Designing a minibinder against an SRPBCC family protein

The target is an SRPBCC family protein from Nocardia.

Target sequence: MVHIHHRGEAAVPIEFAFEYMSDFDHLKDWLYGLQNAKLVGDVPHKQVGATYEGAARIGATLKAKVRITEIEQNRFLATESVSGFSFQSRWEFQELGPERGALIVDVDYQLPGGLAGRALGAAIEPFVAIAIRHTESKLRHALEERYRMRDAAV

Starting binder sequence: LATHKEIQREMAESAAKHLEGEEREYQLSEFEKALERGDEDEVEKAKRNIFKAIVEAAKRKEQ

A model of the two together, with the target as the first chain:
């Protein structure tokens, strides 16, 4: 079991951050290594039970079917894998000011056990750790740039 | 903010710490060649090769 906890800040309103991060069509823009996340099944986007199939390429292909387990507008969003690569994630959104928020990410992931799992773990863990660290940096940059450019388009 | 190439280089160097000697040198050299050519599929293949080398080294230690 590997646990990752990270807290970052972004110079955007918390609702702007929530709207961007909860739109899974944008995930590949800031989740480093993600190829896609495609909605499957009958539950629509942004609801508990909404399920996605996705794959990440980070030196190996990590596939998972992922379900939203908790979501509250502007407060938090949680997911868990229901098949494939085993993980759970929780995103918390905390308003620090009208144009500043804290973004708190908790991820737990698990590699298969046994000999094959240990060899896989030794090989993949460096890629996952680096990908997660840079994901936060890309997210902050994407949020702040999109917020800054919001008025230029309209 | 780190560039995509800088992130990929960091990944390769971090993973290669699990390799030693000529294998480590070979894998990092092949990765750097792929990175300089700029083809995403070639870079991903080079990362897969590092991954395979680590797995093979781990299997040999378990035998």
């Amino acid at each position: 079991m590997v646990h990752i906890h990270h807290r970052g800040e972004a110079a955007v309103p918390i609702e702007f951050a929530f709207e961007y991060m909860s739109d899974f069509d944008h995930l590949k823009d800031w989740l480093y290594g993600l190829q896609n996340a495609k909605l499957v099944g009958d539950v629509p986007h942004k609801q508990v039970g909404a399920t996605y199939e996705g794959a990440a390429r980070i030196g190996a292909t990590l596939k998972a079917k992922v379900r939203i387990t908790e979501i509250e507008q502007n407060r938090f969003l949680a997911t868990e894998s229901v098949s494939g690569f085993s993980f759970q994630s929780r995103w918390e959104f905390q308003e620090l000011g009208p144009e500043r928020g804290a973004l708190i990410v908790d991820v737990d992931y698990q590699l298969p056990g046994g000999l094959a799992g240990r060899a896989l773990g030794a090989a993949i863990e460096p890629f996952v750790a680096i990908a997660i660290r840079h994901t936060e940096s890309k997210l902050r940059h994407a949020l702040e740039e999109r917020y800054r450019m919001r008025d230029a388009a309209v | 903010l780190a560039t995509h190439k800088e992130i990929q280089r960091e990944m390769a160097e971090s993973a290669a710490k699990h390799l030693e000697g000529e294998e480590r040198e070979y894998q990092l050299s092949e990765f750097e060649k792929a990175l300089e050519r700029g083809d995403e599929d070639e870079v991903e293949k080079a990362k897969r090769n590092i991954f395979k080398a680590i797995v093979e080294a781990a299997k040999r230690k378990e035998q």

All structures and binding effects described here are computed predictions, not experimental measurements.

The first candidate carries Lys47Leu, in the binder's third helix, and its predicted affinity is higher. The lysine lies against target Gly59 and Phe127, while the leucine keeps only Gly59. Other contacts shift too, with binder His18 reaching target Ala122 and Ala123. The gain may come from removing a charge from nonpolar surroundings. This candidate becomes the parent, the design on which further mutations are made.

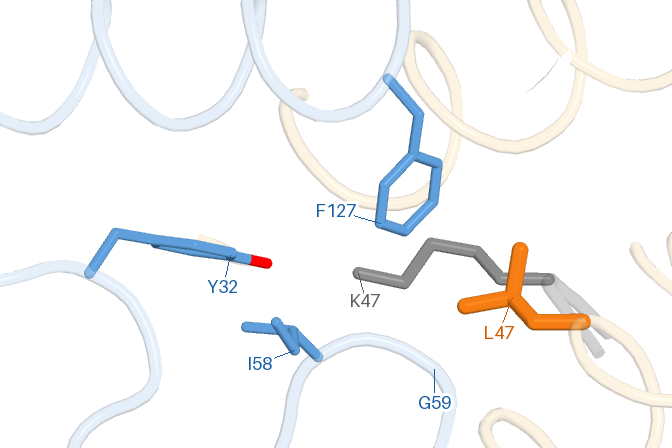
Lys47Leu beside target Tyr32, Ile58, Gly59 and Phe127, with the old side chain gray, the new one orange and target residues blue. These views use one predicted model apiece and draw its polar contacts as dashes; the text follows the consensus of the predictions, so the two can differ.

Met11Gly, in the binder's first helix, is predicted to be harmful. Methionine fits among target Tyr32, Phe127, Ile130 and Ala131, whereas glycine only grazes the surface. Losing the side chain probably leaves this hydrophobic patch uncovered, and glycine may also loosen the helix. The parent keeps Met11.

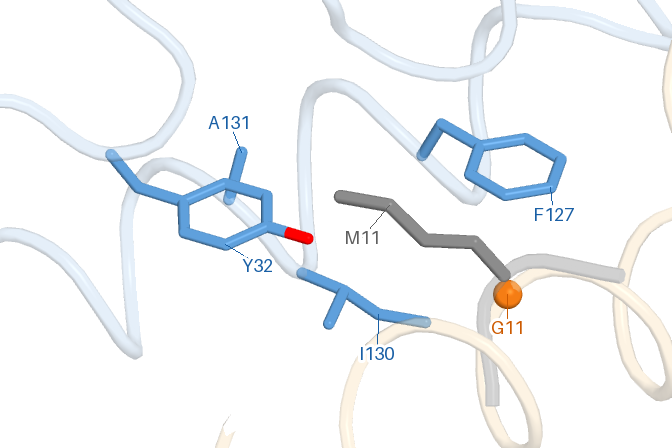
Met11Gly with target Tyr32, Phe127, Ile130 and Ala131.

With Ala2Leu, in the binder's opening loop, the candidate is inferior to the parent by the score. Alanine makes only faint contact with target His134, and the leucine cannot be placed reliably. The contacts do not explain the loss, and Ala2 stays.

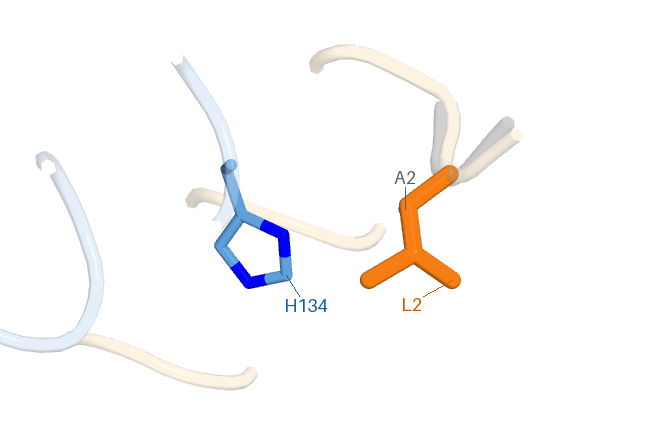
Ala2Leu with target His134.

Glu44Gln, in the third helix, is predicted to be helpful. In the parent, the glutamate forms a salt bridge with target Arg57, touches Ala60 and hydrogen-bonds to Thr61. Glutamine instead rests against Arg57 and hydrogen-bonds to the backbone of Gly59. A neutral amide, which can donate a hydrogen bond as well as accept one, may suit this target loop well enough to outweigh the lost salt bridge. The mutation is carried forward.

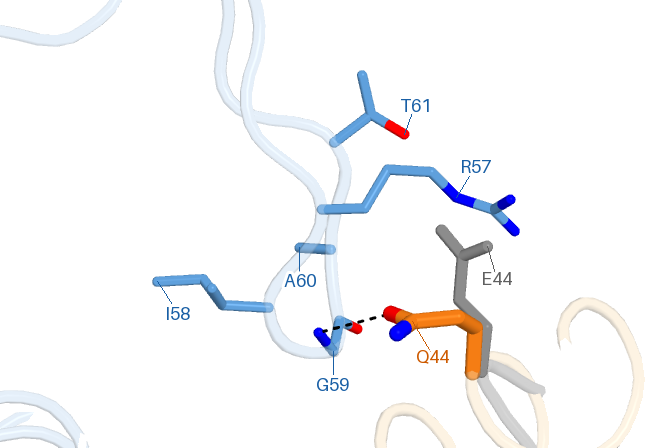
Glu44Gln alongside target residues Arg57 to Thr61.

Further along that helix, Phe51Met gives a much higher predicted affinity. The ring contacts target Leu120, Ala123, Ile124 and Phe127. Methionine keeps Ala123 and Phe127 and also reaches the target loop at Gly59 and Ala60, while binder Met11 picks up target Ile58. A flexible chain plausibly fits between the target's helix and loop more easily than a rigid ring does. This candidate is the new parent.

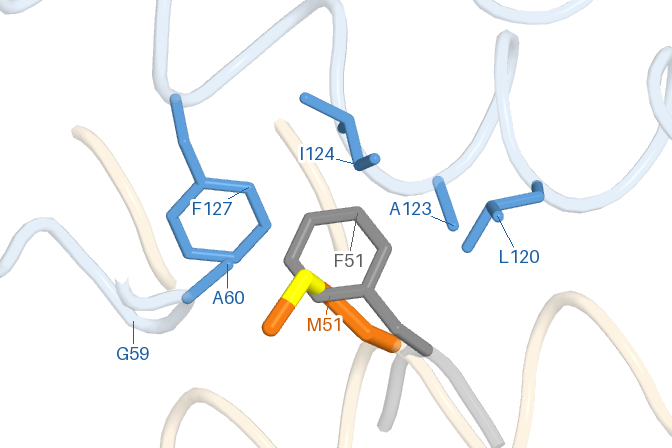
Phe51Met among target Gly59, Ala60, Leu120, Ala123, Ile124 and Phe127.

Back in the first helix, Met11Phe is far inferior by the score. Phenylalanine touches the same target residues as methionine: Tyr32, Ile58, Phe127, Ile130 and Ala131. However, binder Leu47 loses target Phe127, which it touches in this parent, and binder Met51 loses target Gly59 and Ala60. The bulkier ring may be disturbing the fit of its neighbours, and Met11 is retained.

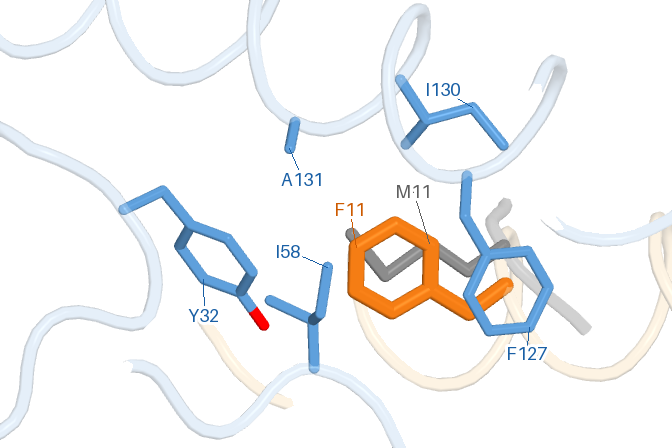
Met11Phe among target Tyr32, Ile58, Phe127, Ile130 and Ala131.

Glu62Leu, at the end of the third helix, leaves predicted affinity about the same. In this comparison both side chains merely brush target Leu115, so the leucine probably buries too little surface to matter. The parent is unchanged.

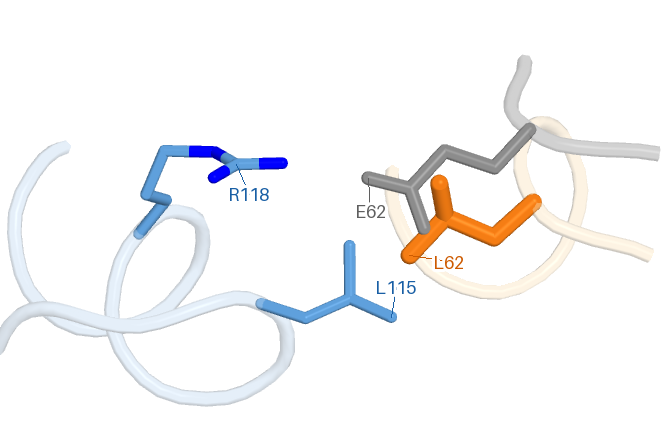
Glu62Leu with target Leu115 and Arg118.

Predicted affinity is lower with Glu10Thr, in the first helix. Glutamate lies against target Ile130, forms a salt bridge with Arg133 and hydrogen-bonds to His134. The shorter, uncharged threonine keeps only the Ile130 contact. The missing polar interactions are the likely cost, and Glu10 stays.

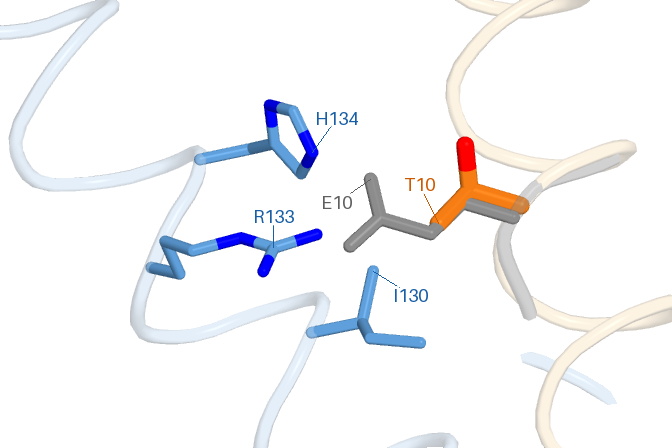
Glu10Thr beside target Ile130, Arg133 and His134.

The next candidate combines Val55Phe and Lys59Leu in the third helix, and it is superior by the score. Valine touches only target Ala119, whereas phenylalanine covers Leu120 as well. Lysine has no lasting contact, whereas leucine meets target Leu115 and Ala119. Elsewhere, binder Ser14, Ile50 and Ile54 gain contacts with target Ile130, Phe127 and Ala122, respectively. Broader coverage of this nonpolar surface probably accounts for the gain, although the comparison cannot divide the credit. Both mutations enter the parent.

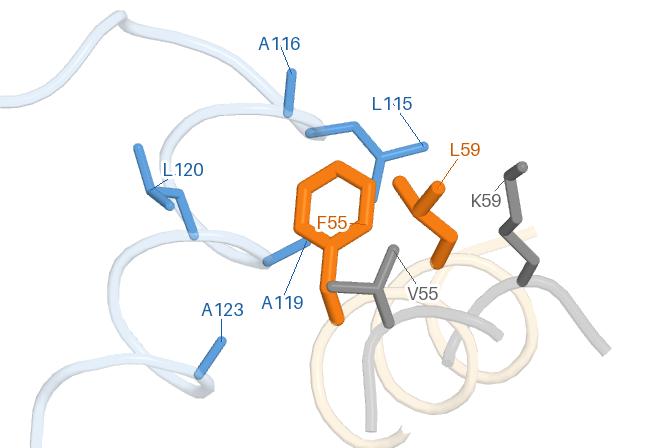
Val55Phe and Lys59Leu with target Leu115, Ala116, Ala119, Leu120 and Ala123.

Arg48Lys, in the third helix, is predicted to be harmless but brings no gain. Both positively charged side chains only skim target Gly59, so there appears to be little for the exchange to alter. Arg48 remains.

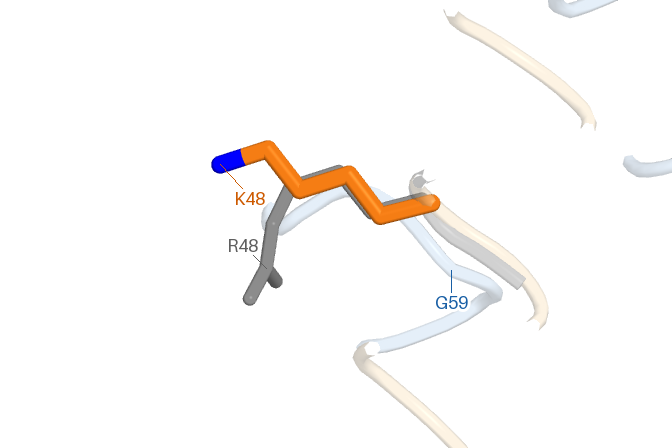
Arg48Lys with target Gly59.

Ala15Val, in the first helix, gives a much lower predicted affinity. Both residues sit against target Pro126 and Phe127, but with valine, binder Ser14 loses target Ile130 and binder Ile50 loses target Phe127. The space seems to suit a methyl group, and a branched side chain may hold the surrounding surfaces apart. The parent keeps its alanine.

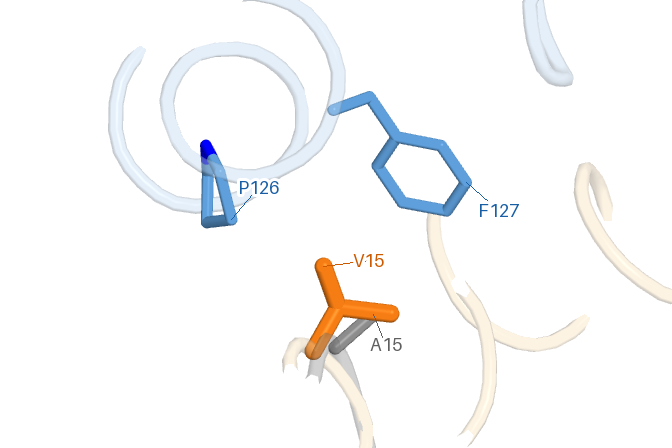
Ala15Val beside target Pro126 and Phe127.

The candidate with Arg48Gln is level with the parent by the score. Glutamine makes the same marginal contact with target Gly59 as arginine, which suggests that the positive charge contributes little. The mutation is not adopted.

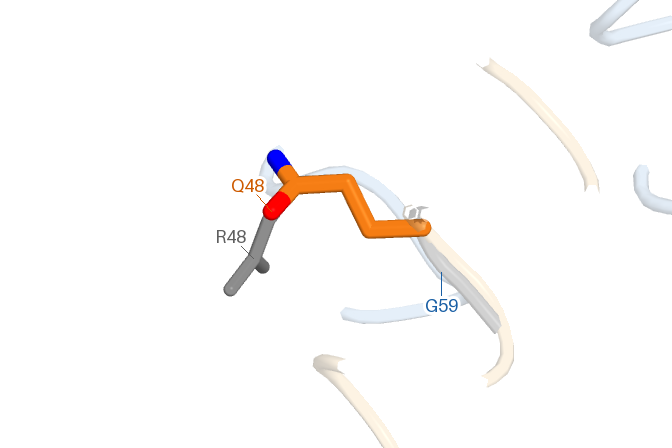
Arg48Gln with target Gly59.

Leu47Phe, in the third helix, is predicted to be very harmful. Leucine and phenylalanine both contact target Gly59 and Phe127, so the contacts alone do not explain the drop. One possibility is that the ring is too wide and rigid for the space between them. Leu47 is kept.

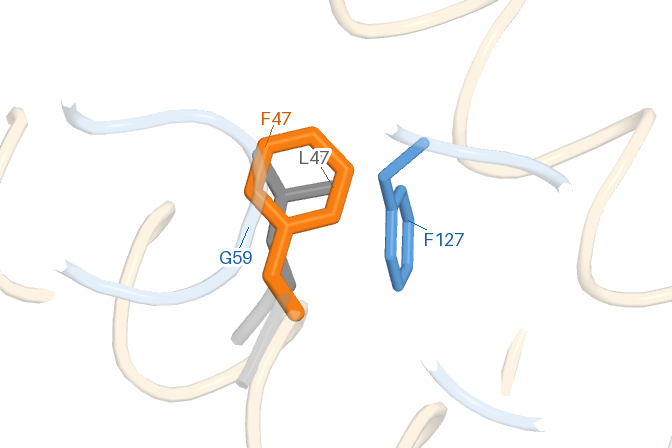
Leu47Phe beside target Gly59 and Phe127.

At the same position, Leu47Met leaves predicted affinity essentially unchanged. Methionine preserves the contacts with target Gly59 and Phe127 and adds Ile58, while binder Ser14 loses target Ile130. The site appears to accept either of these nonaromatic hydrophobic chains, and the parent stays as it is.

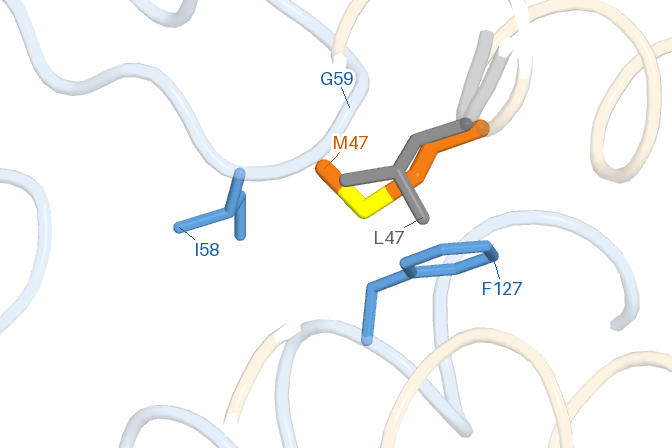
Leu47Met beside target Ile58, Gly59 and Phe127.

Arg48Glu reverses a charge in the third helix and is predicted to be harmless, though no better than the parent. Like arginine, glutamate hardly reaches target Gly59. Positive, neutral and negative residues fare alike here, as expected at the edge of an interface. Arg48 is retained.

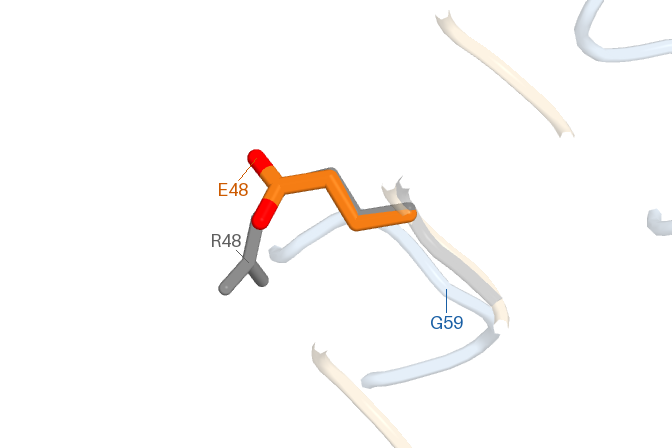
Arg48Glu with target Gly59.

Phe55Gln, in the third helix, is inferior by the score. Glutamine still touches target Ala119 and Leu120, but binder Ser14, Ile50 and Ile54 lose their respective contacts with target Ile130, Phe127 and Ala122. A polar amide is probably a poor substitute for the ring on this nonpolar surface. Phe55 stays.

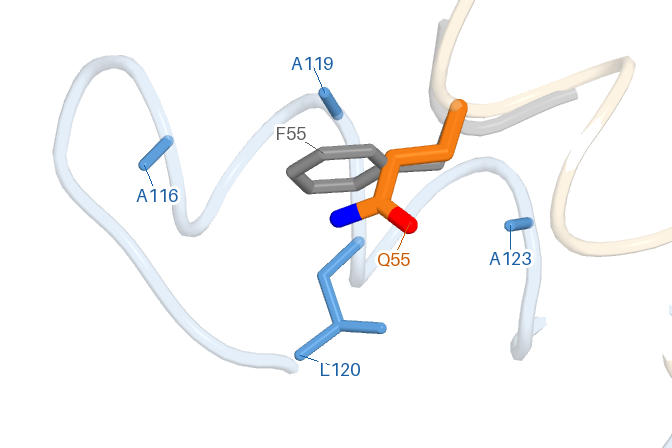
Phe55Gln with target Ala116, Ala119, Leu120 and Ala123.

When Leu47Phe is paired with Leu59Asn, both in the third helix, predicted affinity is much lower. Phenylalanine again keeps target Gly59 and Phe127, while asparagine gives up target Leu115 and Ala119 for a glancing contact with Ala116. Binder Gln44 also loses its hydrogen bond to target Gly59. Because Leu47Phe alone causes a large predicted loss, the effect of Leu59Asn is unclear. Neither mutation is kept.

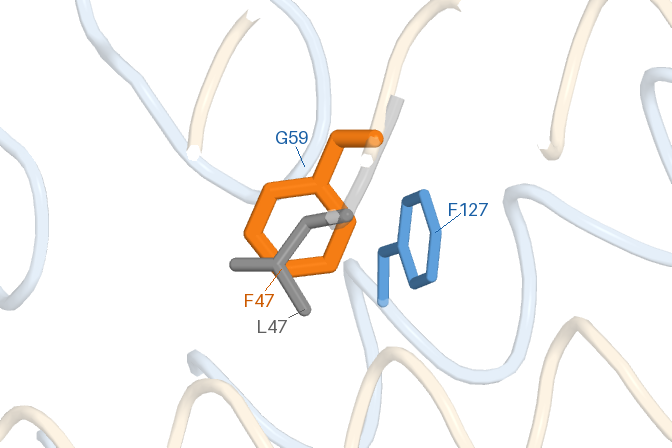
Leu47Phe with target Gly59 and Phe127.

Ile7Val, in the first helix, is about equal to the parent by the score. The smaller valine still reaches target Tyr32 and His134, so the extra carbon of isoleucine seems dispensable. The parent retains Ile7.

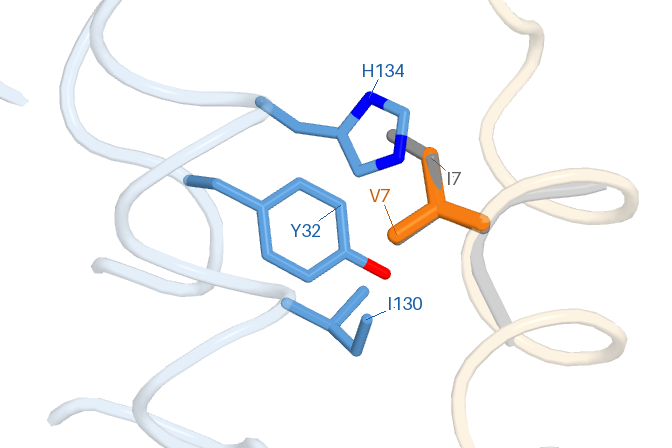
Ile7Val with target Tyr32, Ile130 and His134.

The best design overall carries Glu44Gln, Lys47Leu, Phe51Met, Val55Phe and Lys59Leu. Its predicted affinity is much higher than that of the starting binder, and its interface is modelled with confidence.

Final binder sequence: LATHKEIQREMAESAAKHLEGEEREYQLSEFEKALERGDEDEVQKALRNIMKAIFEAALRKEQ

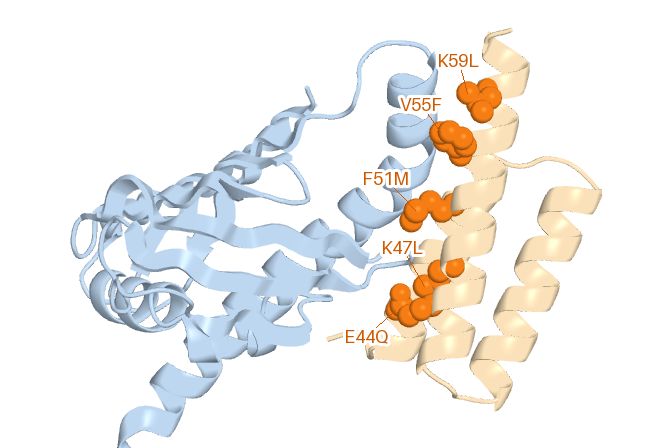
The whole final complex, with the target pale blue, the binder pale orange and side chains that differ from the start as orange spheres.

The predictions favor a binder whose first and third helices cover the target's nonpolar surface around Phe127 with hydrophobic side chains of closely matched size. At the centre, that means methionine at binder positions 11 and 51, leucine or methionine at 47, and a small alanine at 15. Further out, binder Phe55 and Leu59 together extend the coverage over target Leu115, Ala119 and Leu120, while either isoleucine or valine serves at binder position 7.

The favored polar residues have specific partners: binder Glu10 pairs with target Arg133 and His134, and binder Gln44 with the backbone of target Gly59. Binder positions 48 and 62 are indifferent to the substitutions tried. The predictions argue against phenylalanine at binder positions 11, 47 and 51, and against glycine at 11, valine at 15, threonine at 10, glutamine at 55 and leucine at 2.